Changes to a nanobody against a CopG family transcriptional regulator

Target, a CopG family transcriptional regulator: MNRKIGIVGIIVAERNKNAPLVNQILSEHAEIILARMGIPQKETDTGFISLFVEGNTDRIGSLTGKLGMIKGVTVKSLLISEKEKK

Starting binder, a 116-residue nanobody: EVQLVESGGGQVETGGSLRLSCQASGSLSSLQGVAWFRQRPGKEREFVATIRISDGRTTYGSSVKGRFTISRDNAKSTVYLQMNSLKPEDTAVYYCYALKDSGPSWGQGTQVTVSS

Predicted structure:
């Protein structure tokens, strides 16, 4: 119901295995993703992705929920409510 | 390729309960997770609930938290959505969604109608 703006942090273990599915889910939610930054750590086969997001709670929930299904993927968010409709 | 068949939809009065089922082709253990989405008339599909197959962790949309419960029966390759305290605004087509390493699959949907 309320729109949210904020940051979603994603840690992708087993990056070589999991990155294709993670990227597919991010692409499906492109309309709520304002900015994206990714940092790979090849020694641990781990990736870090930071997203700046803006959208309704249901769409952000879809993004974080789908990513959270993946074994080895950790998702955390920091969101602020937008009281004005835009 | 995973095929999903939803069932258990129907008509129910406000305050009532329904349990939806989503049966997957093949073992649930081949999936990363299963989710329920719904589509109200004239609206986009919206997130309802997820279950991660590896450890059973669940998440819920804010409008259904406390009223709906997602669960699974691995032996039957089935995921359930128990819907309690139903409201007219829960009227929608409910879709099962499964995530596999190769990508997502959707079911055909089952209609839930909650009358006043």
């Amino acid at each position: 119901m309320n729109r949210k703006i904020g940051i979603v942090g994603i840690i992708v273990a087993e990056r070589n295995k999991n990155a294709p599915l993670v990227n597919q889910i991010l692409s499906e939610h492109a309309e709520i993703i304002l900015a994206r930054m990714g940092i790979p750590q090849k020694e641990t086969d781990t990736g870090f992705i930071s997203l700046f997001v803006e959208g309704n709670t249901d769409r952000i929930g879809s993004l974080t929920g789908k990513l959270g299904m993946i074994k080895g993927v950790t998702v955390k968010s920091l969101l602020i409510s937008e009281k004005e409709k835009k | 390729e995973v095929q999903l068949v939803e069932s258990g939809g129907g008509q129910v009065e406000t305050g009532g309960s329904l349990r939806l089922s989503c049966q997957a082709s093949g073992s649930l253990s081949s999936l990363q997770g299963v989710a329920w989405f719904r589509q109200r008339p004239g609206k986009e599909r919206e997130f309802v609930a997820t279950i991660r197959i590896s450890d059973g962790r669940t998440t819920y949309g804010s409008s259904v938290k406390g009223r709906f419960t997602i669960s699974r029966d691995n032996a039957k390759s089935t995921v359930y959505l128990q819907m309690n305290s139903l409201k007219p605004e829960d009227t929608a087509v409910y879709y099962c969604y499964a995530l596999k390493d190769s990508g997502p699959s959707w079911g055909q949907g089952t209609q839930v109608t909650v009358s006043s």

The site is mostly helical. It combines the hydrophobic target residues L21, I25, M69 and I70 with G61, G65 and G68, where the helix has no side chains to offer, and charged residues including K17, D58, R59, K66 and K71. In the starting binder, framework F37 and F47 lie along target G61, S62 and K66. Binder T50 and R52 in CDR2 and Y97 and L99 in CDR3 surround target M69, while Q32 in CDR1 meets target I70.

Numbering is sequential along each chain and follows no antibody scheme. All structures are computed models, and all binding effects are predicted from them rather than measured. Each round alters the parent sequence, meaning the best design so far.

1. G33->N/T59->A/Y97->H is expected to weaken the complex greatly. In the parent, binder G33 grazes target M69, T59 grazes G65, and Y97 rests against K66 and M69. The variant cannot be placed reliably, so its contacts are unknown. Asparagine may crowd M69, and the smaller, more polar histidine may cover it less well than tyrosine, but the effects cannot be separated.

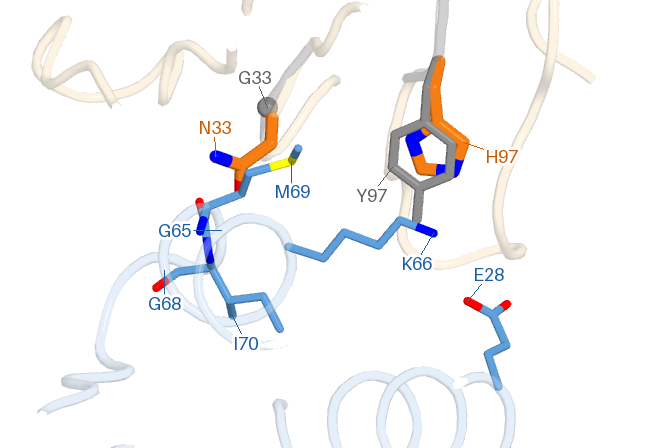
Y97->H and G33->N on the parent's pose near target K66, M69 and I70, with old side chains gray, new ones orange and target residues blue. Here and below, any dashes link polar atoms that lie close in one sampled model; some don't hold up in repeat predictions, and the text doesn't count them.

2. Q32->V/T50->G/Y97->W is predicted to make the nanobody bind far better, and this variant becomes the parent sequence. Binder V32 keeps the contact with target I70 but gives up glutamine's hydrogen bond to the K71 backbone. Where T50 pressed on target G65 and M69, G50 only brushes M69. W97 covers target K66 and M69, as tyrosine did, with a larger ring.

Elsewhere, binder E44 gains a salt bridge to target R59, F47 moves from target G61 and S62 to G65, and L99 leaves target M69. Less bulk at 50 and more at 97 may let the helix settle differently, though no single change can take the credit.

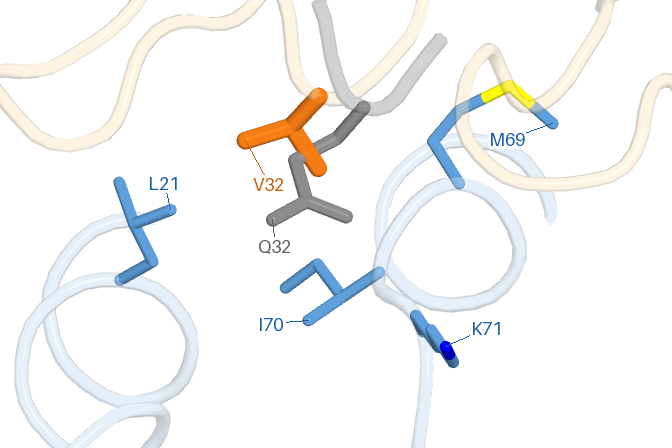
Q32->V with target L21, M69, I70 and K71.

3. Against the parent sequence, G33->L/G50->Y/G103->I likely loses heavily on predicted binding. The parent's G33 and G50 skim target M69, and its G103 skims target L21 and Q24. No dependable pose emerges for the variant. A light contact at a glycine need not signal a cavity, and these large side chains may have nowhere to go.

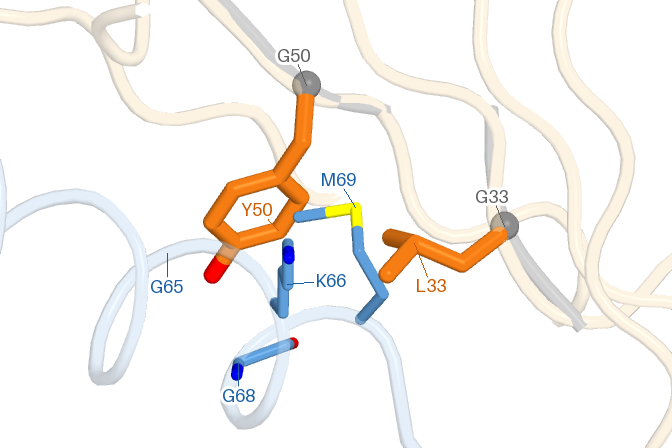
G50->Y and G33->L on the parent's pose, with target G65, K66, G68 and M69.

4. Introducing S54->R gives an improvement in predicted binding, and the change is carried forward. Like serine, this CDR2 arginine lies against target K71, but it also brings a positive charge near target K17, which would ordinarily be unfavorable. Meanwhile binder R45 gains a backbone hydrogen bond to target S62, R52 gains contact with target G68, and D55 with target K71. The benefit may come from these surrounding adjustments, since the arginine's own contacts do not explain it.

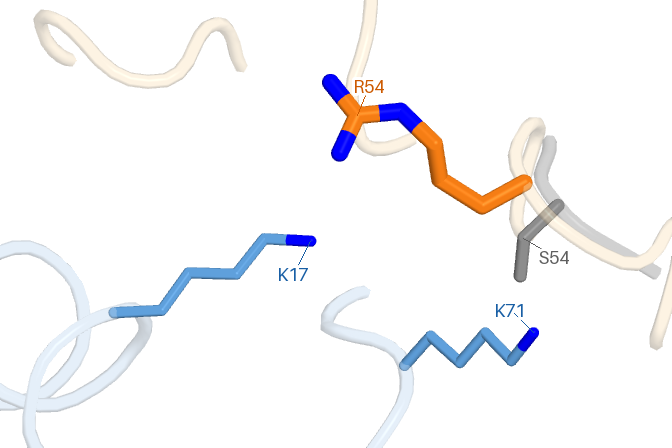
S54->R with target K17 and K71.

5. With G50->F/D101->K/G103->Y, the binder is computed to bind much more weakly than the parent sequence. Its position on the target is uncertain. Aromatic rings replace glycines beside target M69 and beside L21 and Q24, so crowding is plausible. The charge reversal at binder 101, previously in faint contact with target L21, could also matter at a site rich in lysine.

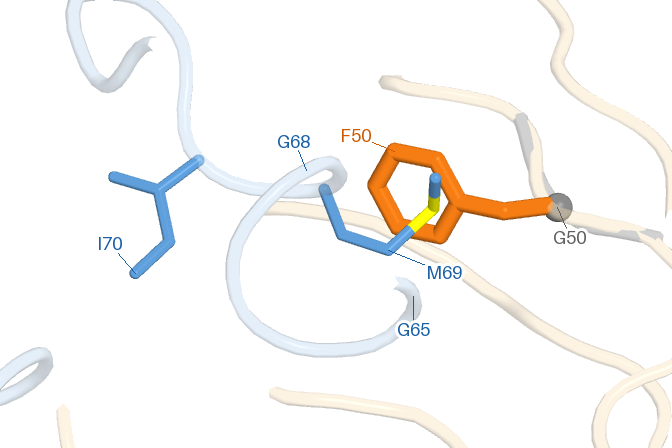
G50->F on the parent's pose, with target G65, G68, M69 and I70.

6. V32->Y/G50->T/G103->S is expected to weaken the complex severely. The variant has no trustworthy pose. Tyrosine may be too large for valine's place on target I70, and two glycines near the target acquire side chains. Threonine occupied binder position 50 in the starting design, so it can be accommodated in at least that setting.

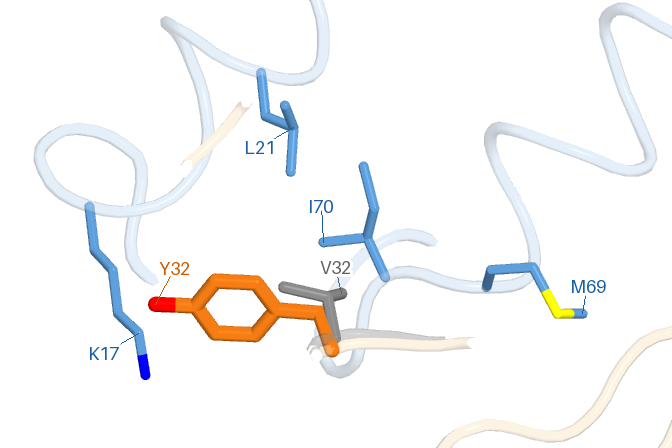
V32->Y on the parent's pose, with target K17, L21, M69 and I70.

7. G103->S alone makes the nanobody bind far worse in the prediction. Binder G103 only brushes target L21 and Q24, yet serine leaves the complex without a reliable arrangement. CDR3 may need a backbone conformation that glycine adopts easily, or there may be no room for a side chain. Either could also contribute to the losses in rounds 3, 5 and 6.

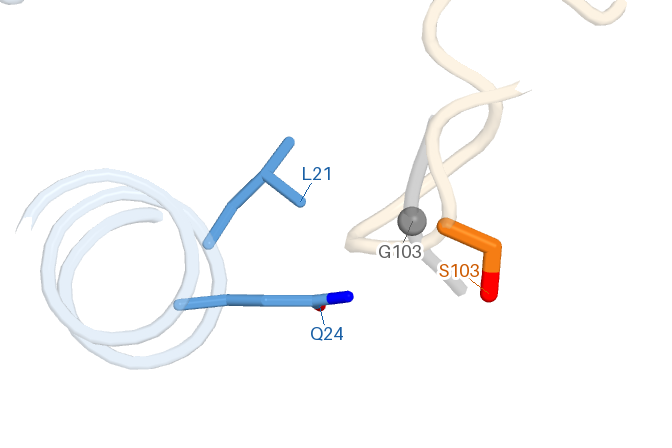
G103->S on the parent's pose, with target L21 and Q24.

8. Against the parent sequence, R54->S/W97->Y/K100->S likely loses by a wide margin in modelled binding. Each replacement keeps its predecessor's packing partners on the target: K71 for position 54, K66 and M69 for 97, and, faintly, L21 for 100. However, the contacts that binder R45, R52 and D55 gained in round 4 disappear. New packing of binder V32 on target L21, and of A35 and L99 on target M69, does not compensate. Undoing round 4 probably accounts for part of the loss, and the smaller ring at 97 may add to it.

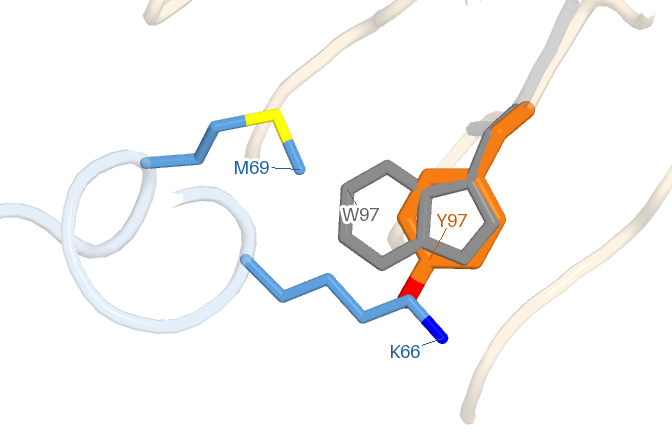
W97->Y with target K66 and M69.

9. Introducing L99->F brings a steep decline in predicted binding. Binder L99 sits against target L21 and I70, whereas the phenylalanine variant cannot be positioned with confidence. Both side chains are hydrophobic, which suggests that shape matters here and that a rigid ring fits less well than a branched aliphatic group.

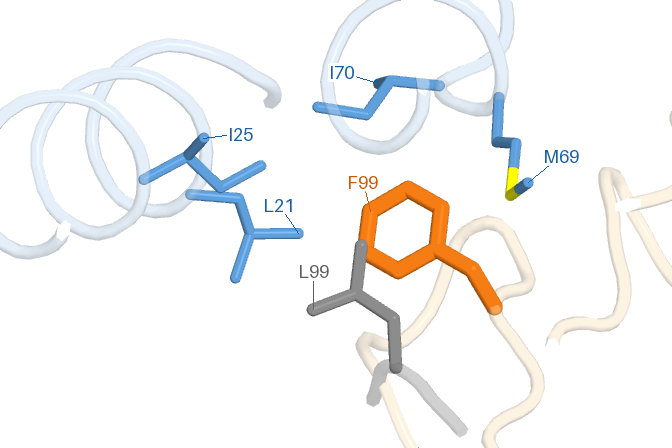
L99->F with target L21, I25, M69 and I70.

10. With G50->K/D55->L/T59->S, the binder is predicted to bind far more weakly than the parent sequence. Its contacts are unresolved. Lysine puts a long, charged side chain beside target M69, and leucine removes the negative charge that binder D55 held against target K71. Either could be costly, while the effect of trimming T59, which only grazes target M69, is unclear.

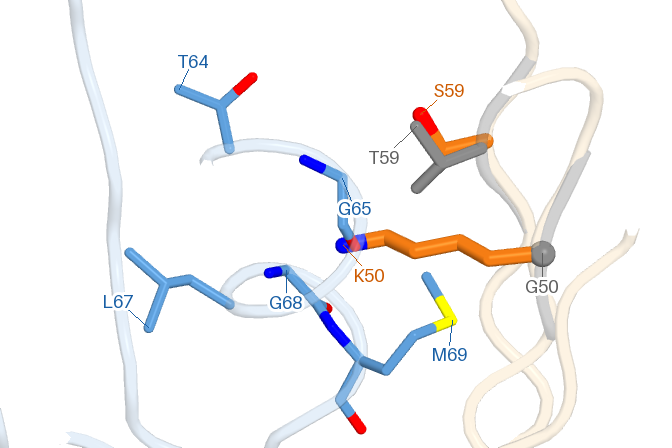
G50->K and T59->S on the parent's pose, with target T64, G65, G68 and M69.

11. G33->N/K100->N/S102->R is expected to weaken the complex sharply. The original residues make only glancing contact with target M69, L21 and Q24, respectively, and the variant yields no credible pose, so contacts explain little. As in rounds 1 and 3, a side chain at binder position 33 may intrude, but other changes accompany it each time.

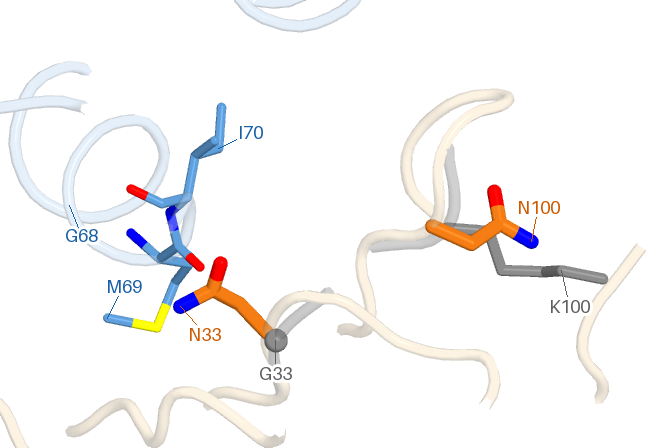
G33->N and K100->N on the parent's pose, with target G68, M69 and I70.

12. L99->I is predicted to make the nanobody bind about as well as before, and the parent sequence keeps leucine. Isoleucine retains the contact with target L21 and exchanges I70 for I25. An aliphatic side chain of the same size apparently trades one hydrophobic neighbor for another at little cost.

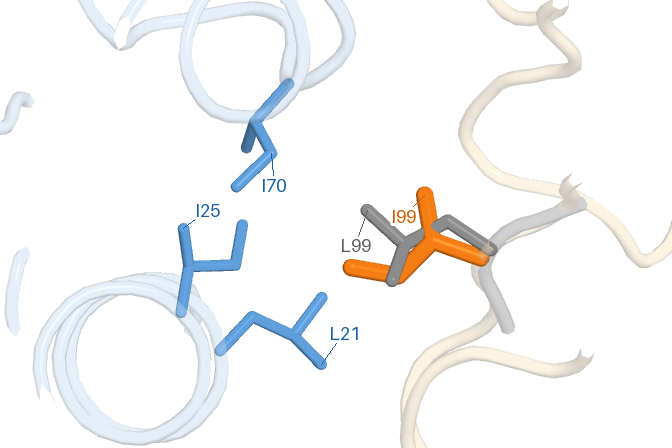
L99->I with target L21, I25 and I70.

13. Against the parent sequence, L99->K likely loses badly on computed binding. Leucine's packing against target L21 and I70 gives way to an uncertain pose. Burying a charge among these nonpolar residues would cost lysine its hydration, a plausible reason that it fails where isoleucine is tolerated.

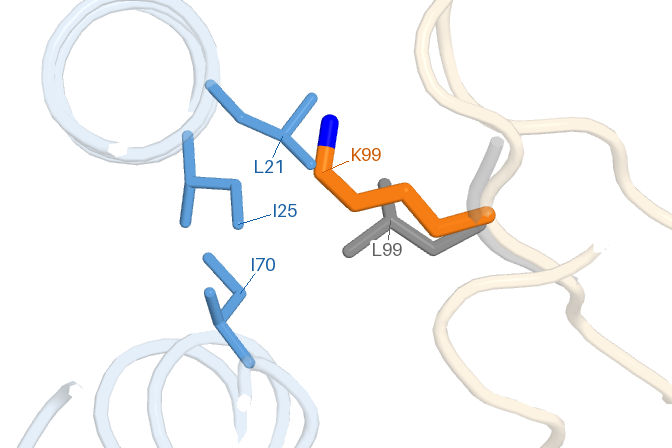
L99->K on the parent's pose, with target L21, I25 and I70.

14. Introducing G50->S produces a large drop in predicted binding. Binder G50 just reaches target M69, and even this small addition leaves no reliable placement. The interface formed in round 2 may bring the target helix too close for a side chain, although the starting interface accepted threonine. That would also fit the losses with tyrosine, phenylalanine, threonine and lysine here since that round.

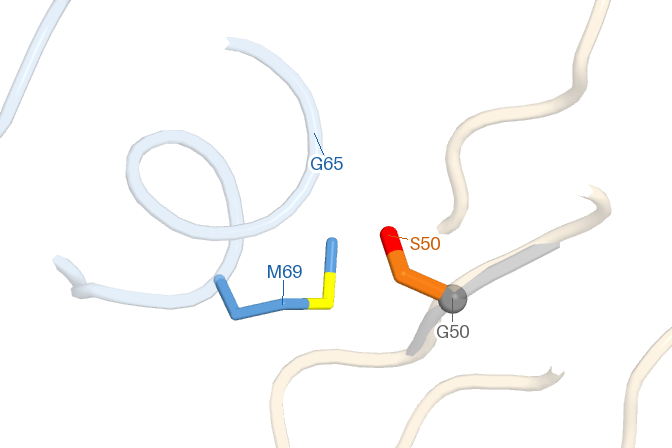
G50->S on the parent's pose, with target G65 and M69.

15. With V32->Y/W97->D/L99->Y, the binder is modelled as binding much more weakly than the parent sequence. No pose is convincing. Aspartate might in principle pair with target K66, but it removes the broad ring covering K66 and M69. The tyrosines also replace compact aliphatic groups around target I70, where they may be too bulky.

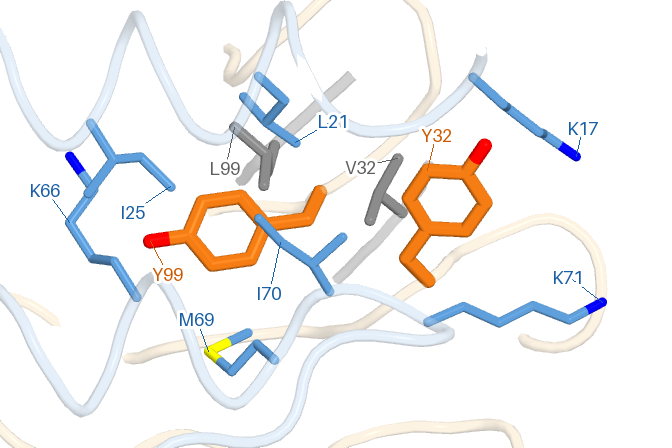
L99->Y and V32->Y with target L21, I25, M69 and I70.

16. V32->D/G50->L/S102->Q is expected to weaken the complex greatly. The new contacts cannot be assigned. Aspartate puts a charge where valine met target I70, leucine adds bulk beside target M69, and glutamine lengthens a residue that only skimmed target Q24. Round 14 suggests that losing binder G50 could be enough on its own.

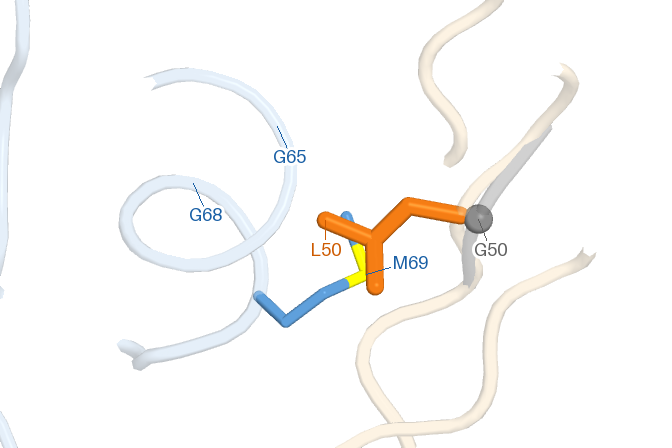
G50->L on the parent's pose, with target G65, G68 and M69.

The best design comes from round 4 and carries Q32->V/T50->G/S54->R/Y97->W. Its interface is modelled with confidence, and it is predicted to bind far better than the starting nanobody.

Final sequence: EVQLVESGGGQVETGGSLRLSCQASGSLSSLVGVAWFRQRPGKEREFVAGIRIRDGRTTYGSSVKGRFTISRDNAKSTVYLQMNSLKPEDTAVYYCWALKDSGPSWGQGTQVTVSS

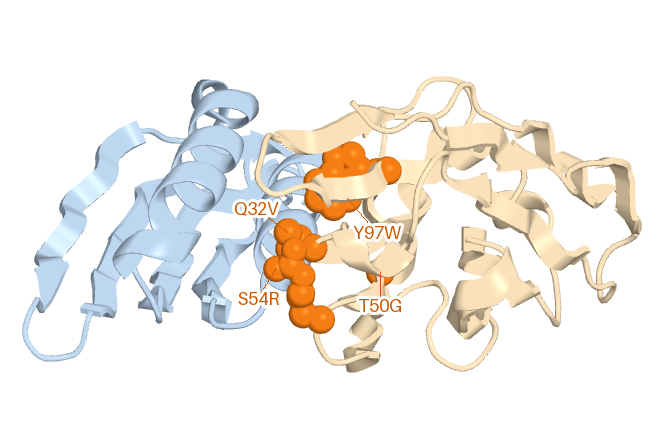
The whole final complex, with the target pale blue, the binder pale orange and side chains that differ from the start as orange spheres.

Against this target, the predictions favor closely fitted hydrophobic side chains: tryptophan at binder position 97 over target K66 and M69, valine at 32 against target I70, and leucine or isoleucine at 99 beside target L21. Support for W97 and V32 comes only from combined changes. In CDR2, the predictions prefer arginine to serine at 54, with binder R52, R54 and D55 gathered around target K71. The framework completes the modelled interface, with F37 and F47 on the helix and E44 paired with target R59.

The predictions also favor keeping glycine at binder positions 50 and 103, where even serine is costly, and more tentatively at 33. They argue against an aromatic ring or lysine at 99 and, less directly, against tyrosine or aspartate at 32 and a smaller, polar residue at 97.